# Nanobody variants against a HEPN domain protein

The target was a HEPN domain-containing protein from Enterobacteriaceae.

Target sequence: MPIDSIEFVTIAQDNLDRDSGEIGCRTAVSRAYYGMYHSCLELTGPVPRQHPLNGIFKGGTHSRLAQYMTECAELISPVNNMEIRKLGVKLKMYHKYRCDADYELNKTVTRKSAEIIISETKNLIKLVSTVKSSAA

Starting nanobody, numbered sequentially along the chain: EVQLVESGGGLVQAGGSLRLSCAASGFTVSTDTMGWYRQAPGKQRVVVASILRNGRTNYPDSVKGRFTISRDNAKNTVYLQMNSLKPEDTAVYYCAKFNSRRGRITYHWGQGTQVTVSS

Modelled complex:
Amino acid sequence: MPIDSIEFVTIAQDNLDRDSGEIGCRTAVSRAYYGMYHSCLELTGPVPRQHPLNGIFKGGTHSRLAQYMTECAELISPVNNMEIRKLGVKLKMYHKYRCDADYELNKTVTRKSAEIIISETKNLIKLVSTVKSSAA
Amino acid sequence: EVQLVESGGGLVQAGGSLRLSCAASGFTVSTDTMGWYRQAPGKQRVVVASILRNGRTNYPDSVKGRFTISRDNAKNTVYLQMNSLKPEDTAVYYCAKFNSRRGRITYHWGQGTQVTVSS
């Protein structure tokens, strides 16, 4: 495996530490979000092409993963379904933060936003490790 | 061992109705998510109904209002009531039990039952 999801968190933190300005915060948000996205994929496995319960996912790749987590959590892990639902809601919310950071030049992206996403992604990576150890 | 046996398929005229049955053994249908899928010649197998452990049902728009999934826990059987059938409903229909293995959704399938809807 060329990289691990934790490496996104590392570079997000490095960018935040190295550049206190707006672009540093935006870069940190973007990298941390992808750390979260890939950690969620490690937790869920591949998102099926069709929605397992009703046949249709709506939207693009990121929206499909969030829908899979919120609507199919019971199928992914009956034991952890509530946590998977909560993570799906968070992923959808932080995807918007990433979109703002990447595409909305006239919006302010704060250092606090970057710190929150980095912290949440670290917690998720820890959770994924725990779940994988228990399932093995 | 998990086994799923579908029955109730056949030839029916458009506008007609059919009820498919899926007799299950090796597990309890009330404690699992179950579904019905169909596969037309040359096409992918697609979900047409599902029922969660808590009884909530789900349908794609193409069959919503016409198809109803239900289960009879005493008989350990899942049903698909198909009403207002159309020629595009012609397919092999499969009962499915959803599984999760190492974080991936997999399925136990029945052998399938043919439904043919004539014009």
């Amino acid at each position: 495996m060329p990289i691990d999801s934790i490496e996104f968190v590392t570079i997000a933190q490095d960018n935040l530490d190295r550049d206190s300005g707006e672009i540093g915060c935006r870069t940190a948000v973007s990298r941390a979000y992808y750390g979260m996205y890939h950690s969620c994929l490690e937790l869920t496995g591949p998102v099926p092409r069709q929605h397992p319960l009703n046949g249709i996912f709506k939207g693009g790749t990121h929206s499909r993963l969030a829908q899979y987590m919120t609507e199919c959590a019971e199928l992914i892990s009956p034991v952890n379904n509530m946590e998977i639902r909560k993570l799906g809601v968070k992923l959808k919310m932080y995807h918007k933060y990433r979109c703002d950071a990447d595409y909305e030049l006239n919006k302010t992206v704060t250092r606090k936003s970057a710190e929150i996403i980095i912290s949440e992604t670290k917690n998720l990576i820890k959770l994924v490790s725990t779940v994988k150890s228990s399932a093995a | 061992e998990v086994q799923l046996v579908e029955s109730g398929g056949g030839l029916v005229q458009a506008g007609g109705s059919l009820r498919l049955s899926c007799a299950a053994s090796g597990f309890t249908v009330s404690t699992d998510t179950m579904g019905w899928y169909r596969q037309a010649p040359g096409k992918q197998r697609v979900v047409v109904a599902s029922i969660l452990r808590n009884g909530r049902t789900n349908y794609p728009d193409s069959v919503k209002g016409r198809f109803t999934i239900s289960r009879d826990n005493a008989k350990n059987t899942v049903y698909l009531q198909m009403n207002s059938l159309k020629p595009e409903d012609t397919a092999v229909y499969y009962c499915a039990k959803f599984n999760s293995r190492r974080g991936r959704i997999t399925y136990h399938w029945g052998q399938g039952t043919q439904v043919t809807v004539s014009s």

All structures and changes in binding were predicted computationally, and none was measured.

## CDR2 and CDR3 at the target's Leu53 and Leu75

The first design introduced Ser50Trp into the binder's CDR2, and the predicted effect was strongly negative. Ser50 had rested against target Leu53 and hydrogen-bonded to its backbone, whereas the tryptophan variant could not be placed reliably on the target. The indole was probably too large for a site so close to the target's main chain. The starting sequence remained the template, the best design so far and the basis for the next.

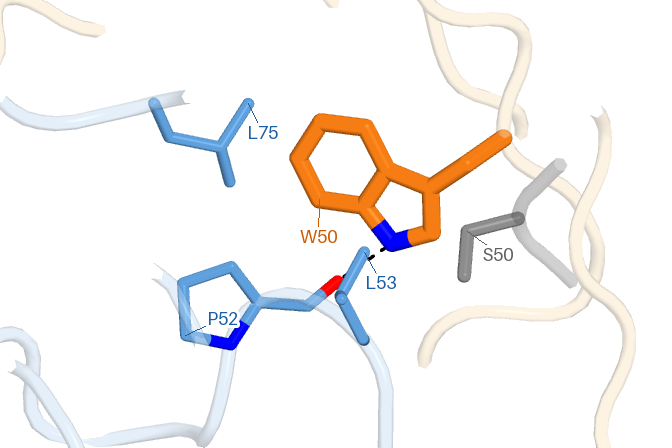
Ser50Trp, with the old side chain in gray, the new one in orange and target Pro52, Leu53 and Leu75 in blue. Dashes in these pictures mark polar contacts in a single prediction; the text counts only contacts that most of the models share.

Phe98Leu, in CDR3, outperformed the template in silico and replaced it. Phenylalanine had touched target Pro52, Leu53 and Leu75, while leucine reached only Leu75. Other contacts also went, including a hydrogen bond from binder Ser100 to the backbone of target Leu75. A smaller hydrophobic side chain may have fitted more easily, but the contacts did not explain the gain.

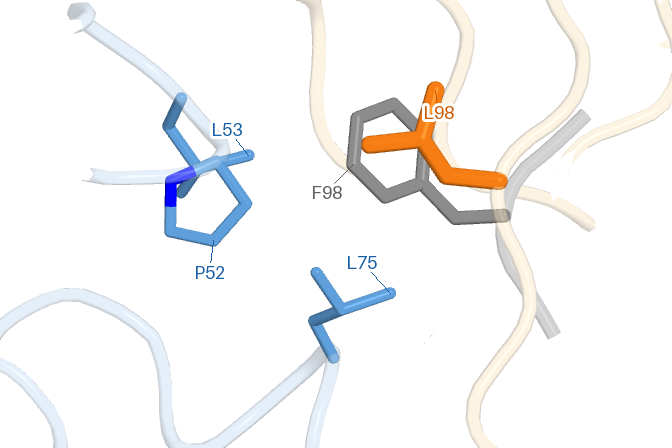
Phe98Leu beside target Pro52, Leu53 and Leu75.

The CDR2 mutation Arg53Ser made no clear difference to predicted binding and was not kept. Arginine had formed a salt bridge with target Glu74 and lain against target Pro78. Serine hydrogen-bonded to the same glutamate, which may have offset the loss of the charge pair.

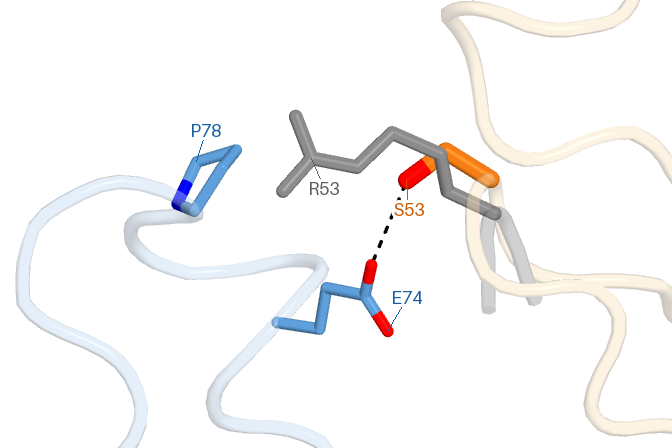
Arg53Ser near target Glu74 and Pro78.

Asn58Phe, further along CDR2, performed about as well as the template in silico, so the template stayed. Both side chains leaned on target Leu53, and binder Ser100 lost its hydrogen bond to the backbone of target Ile76. An aromatic ring generally suits a leucine neighbour, but here it reached no new partner.

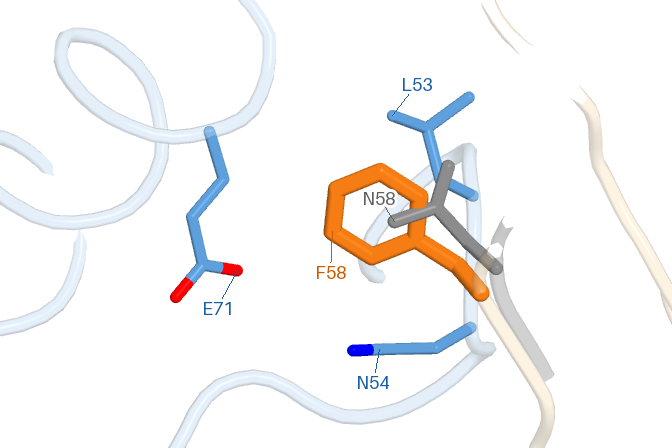
Asn58Phe with target Leu53, Asn54 and Glu71.

For Thr33Tyr + Asn99Ser, in CDR1 and CDR3 respectively, the predicted effect was strongly negative, and both were dropped. Thr33 had only grazed target Leu53 and Leu75, and Asn99 had made similarly faint contact with Leu75. The variant yielded no dependable model of the complex. Tyrosine may have crowded the two leucines, although the paired design could not separate the mutations.

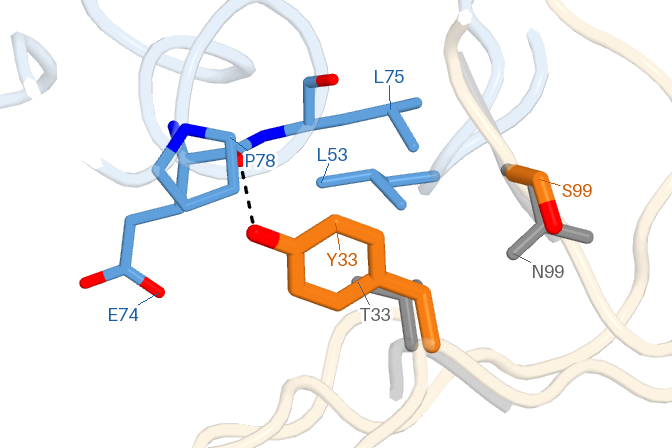
Thr33Tyr + Asn99Ser with target Leu53, Glu74, Leu75 and Pro78.

The Ser50Tyr design underperformed in silico and was set aside. Serine's hydrogen bond to the backbone of target Leu53 disappeared, and the nanobody docked differently, with tyrosine against target Pro52 and Leu75 and hydrogen-bonded to target Tyr68. As with tryptophan, the ring probably did not fit the original arrangement. A side chain could thus gain contacts while the design as a whole lost ground.

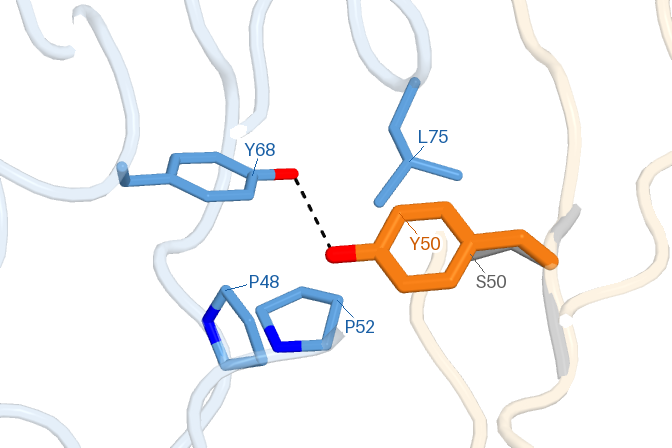
Ser50Tyr, with the old binder superimposed on the new pose, near target Pro48, Pro52, Tyr68 and Leu75.

Ser50Thr + Leu52Val, both in CDR2, had a roughly neutral predicted effect and was not carried forward. Threonine, which also bears a hydroxyl, preserved the packing and backbone hydrogen bond at target Leu53. Valine still touched that leucine but, being shorter than binder Leu52, no longer reached target Glu74. A hydrogen bond between binder Gln44 and target Gln50 was lost as well, without evident net cost.

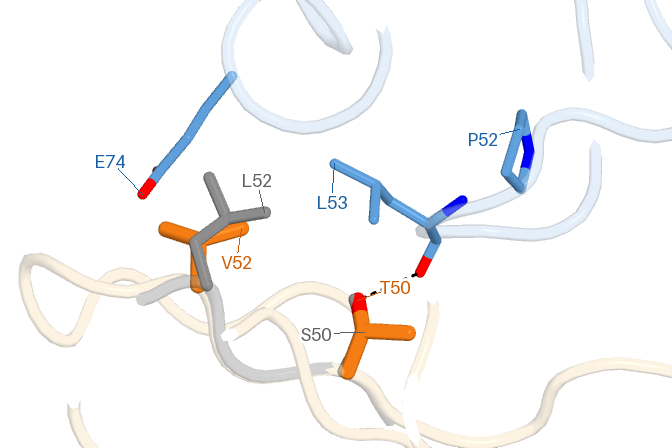
Ser50Thr + Leu52Val beside target Pro52, Leu53 and Glu74.

## CDR2 and the target helix around Glu71 and Glu74

With Asn54Ser + Asn58Phe in CDR2, the predicted effect was positive, and this design became the template. Binder Ser54 kept the backbone hydrogen bond that asparagine had made to target Glu74 and traded packing for a side-chain hydrogen bond to it. Phe58 now lay against target Glu71 as well as Leu53. Since Asn58Phe alone had been neutral on the same template, the serine appeared to matter, either by itself or together with the ring.

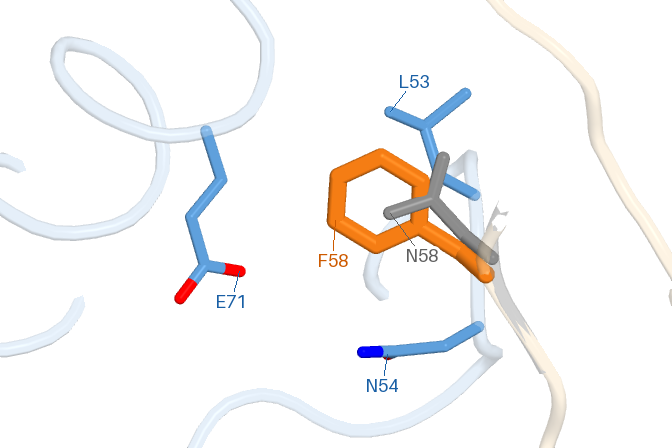
The Asn58Phe mutation of this pair, with target Leu53, Asn54 and Glu71.

Leu52Trp underperformed the new template by a wide margin in silico and was discarded. Binder Leu52 had nestled against target Leu53 and Glu74, and with tryptophan there the binding arrangement became uncertain. Given that valine had been tolerated, the likely cause was too much bulk between the target's loop and helix.

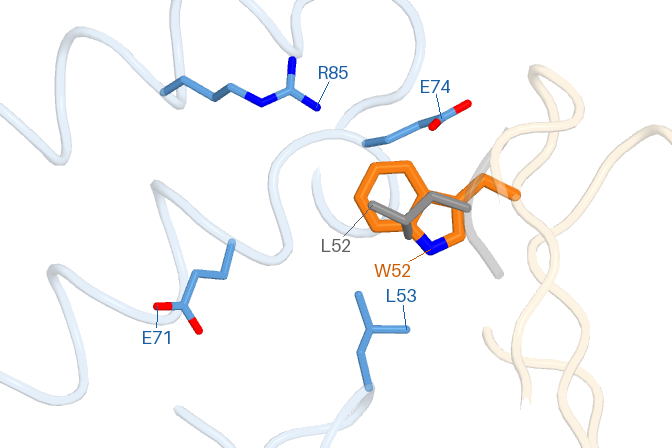
Leu52Trp among target Leu53, Glu71, Glu74 and Arg85.

Arg53Ser was then made on the current template, which it outperformed in silico and replaced. In this background arginine had only brushed target Glu74 and Pro78, so there was no salt bridge to lose, and serine made little contact itself.

The larger changes were nearby. Binder Arg56 gained hydrogen bonds to the backbone of target Thr70 and Glu71, and binder Ser54 exchanged its backbone hydrogen bond to target Glu74 for packing. Further away, binder Ser100 lost contact with target Ile76. The smaller residue may have let CDR2 settle against the helix, a reminder that a mutation's effect can depend on its neighbours.

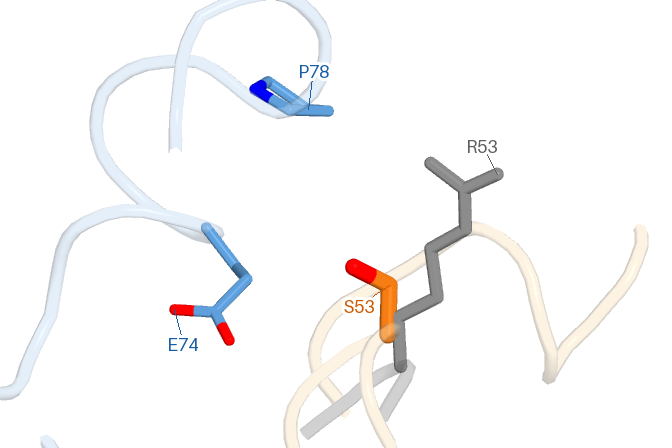
Arg53Ser on the later template, near target Glu74 and Pro78.

## The three CDRs across the target's loop and helix

The predicted effect of Ser50Val + Asn99Ile was strongly negative, leaving the template unchanged. Valine still touched target Leu53 but had no hydroxyl to bond with its backbone, and Ile99 lacked even asparagine's faint contact with target Leu75. The hydrogen bond from binder framework residue Tyr37 to the backbone of target Pro52 was among the other losses. Because valine resembles the tolerated threonine in shape, the missing hydroxyl was a plausible cause, though Ile99 could also have contributed.

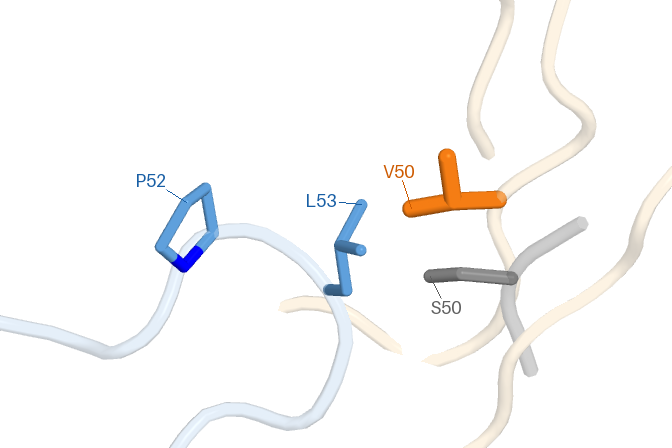
The Ser50Val mutation of this pair, beside target Pro52 and Leu53.

Leu52Phe + Ser100Phe, spanning CDR2 and CDR3, greatly underperformed in silico and was not retained. Phe52 added target Leu75 to leucine's former partners, and Phe100 reached target Pro52 and Tyr68 besides the Leu75 that serine had touched. However, the nanobody shifted, and its Tyr37 and Ser50 both lost their hydrogen bonds to the target backbone. The added hydrophobic contact apparently could not make up for these bonds, which require precise geometry.

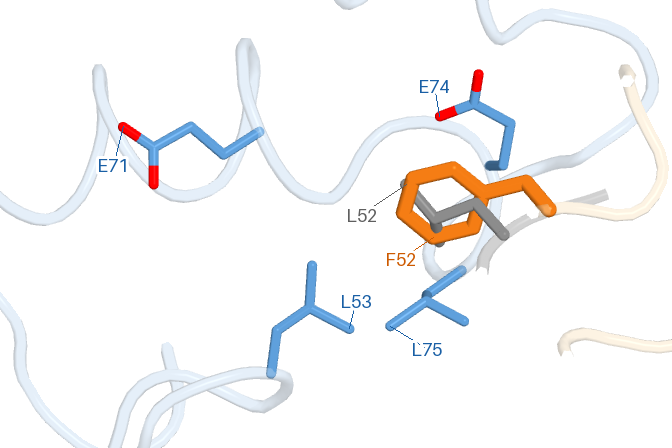
The Leu52Phe mutation of this pair, with target Leu53, Glu71, Glu74 and Leu75.

In CDR1, Thr33Leu had a large negative predicted effect and was rejected. Leucine touched target Leu75 just as threonine had, but the surrounding contacts rearranged. Binder Ser53 and Ser100 gained hydrogen bonds, while binder Tyr37 lost its bond to target Pro52 and binder Ser54 lost its hold on target Glu74. Even a moderately larger, less polar side chain here seemed to disturb contacts with both loop and helix.

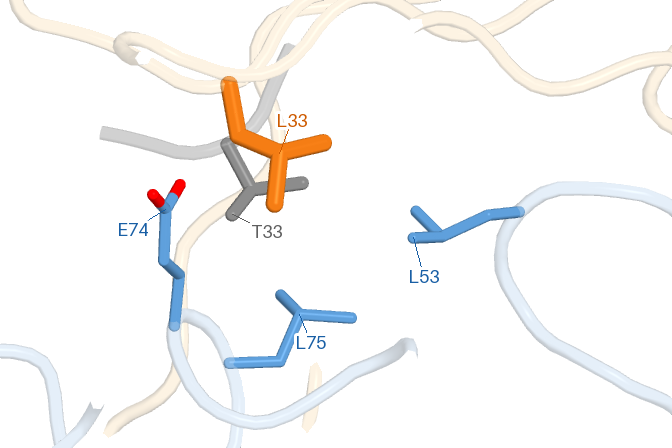
Thr33Leu near target Leu53, Glu74 and Leu75.

The CDR2 design Arg56Phe underperformed heavily in silico, so arginine stayed. It had hydrogen-bonded to the backbone of target Thr70 and Glu71, formed a salt bridge with target Glu74 and lain along target Glu71 and Arg85. Phenylalanine, with neither charge nor a side-chain hydrogen-bond donor, found no consistent partner. Arginine's polar interactions presumably outweighed any repulsion from the positive charge of Arg85.

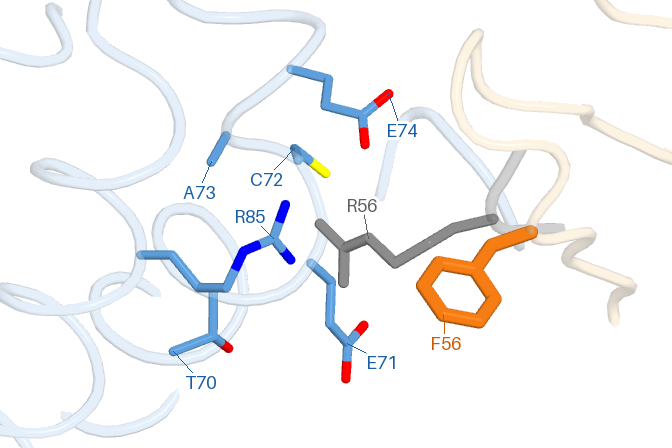
Arg56Phe with target Thr70, Glu71, Glu74 and Arg85.

Thr33Lys + Phe58Val gave a strongly negative predicted effect, and the template stood. Lysine retained threonine's contact with target Leu75, while valine kept the ring's contact with target Leu53 but not Glu71. Binder Arg56 also lost its hydrogen bond to target Thr70 and its packing against Glu71. Either a long, charged side chain beside a leucine or the removal of the ring could have been responsible.

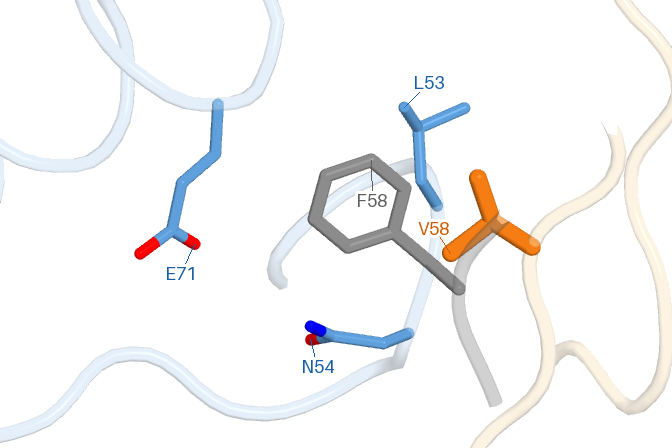
The Phe58Val mutation of this pair, with target Leu53, Asn54 and Glu71.

## The interface as a whole

The best design carried Arg53Ser + Asn54Ser + Asn58Phe + Phe98Leu and far outperformed the starting nanobody in silico, with a confidently predicted interface.

Final sequence: EVQLVESGGGLVQAGGSLRLSCAASGFTVSTDTMGWYRQAPGKQRVVVASILSSGRTFYPDSVKGRFTISRDNAKNTVYLQMNSLKPEDTAVYYCAKLNSRRGRITYHWGQGTQVTVSS

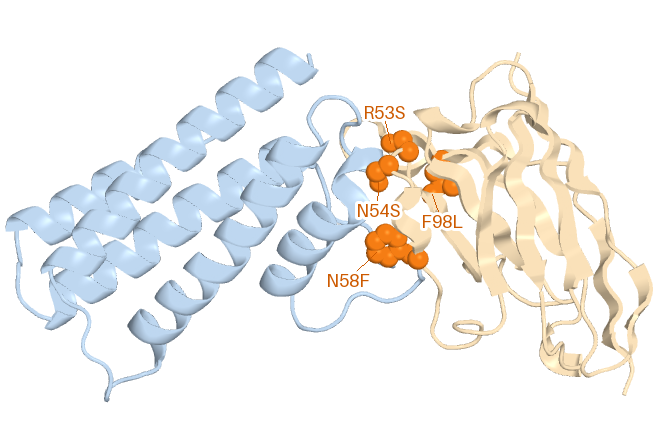
The final complex, with the target in pale blue, the binder in pale orange and side chains that differ from the start as orange spheres.

At the target's Pro52 and Leu53 loop, the predictions favored backbone hydrogen bonds from binder Tyr37 and a small hydroxyl-bearing residue at position 50, with framework Val47 and Pro60 packed alongside. Around target Leu75, they favored compact binder side chains: Thr33, Ser100 and leucine over phenylalanine at 98, accompanied by Ile105. At target Glu71 and Glu74, they favored binder Arg56, serine at 53 in combination with Ser54 and Phe58, and a modest aliphatic residue at 52.

The predictions disfavored aromatic rings at binder positions 50, 52 and 56 and larger side chains at 33. Extra hydrophobic contact did not improve predicted binding when it came at the expense of hydrogen bonds to the target's backbone.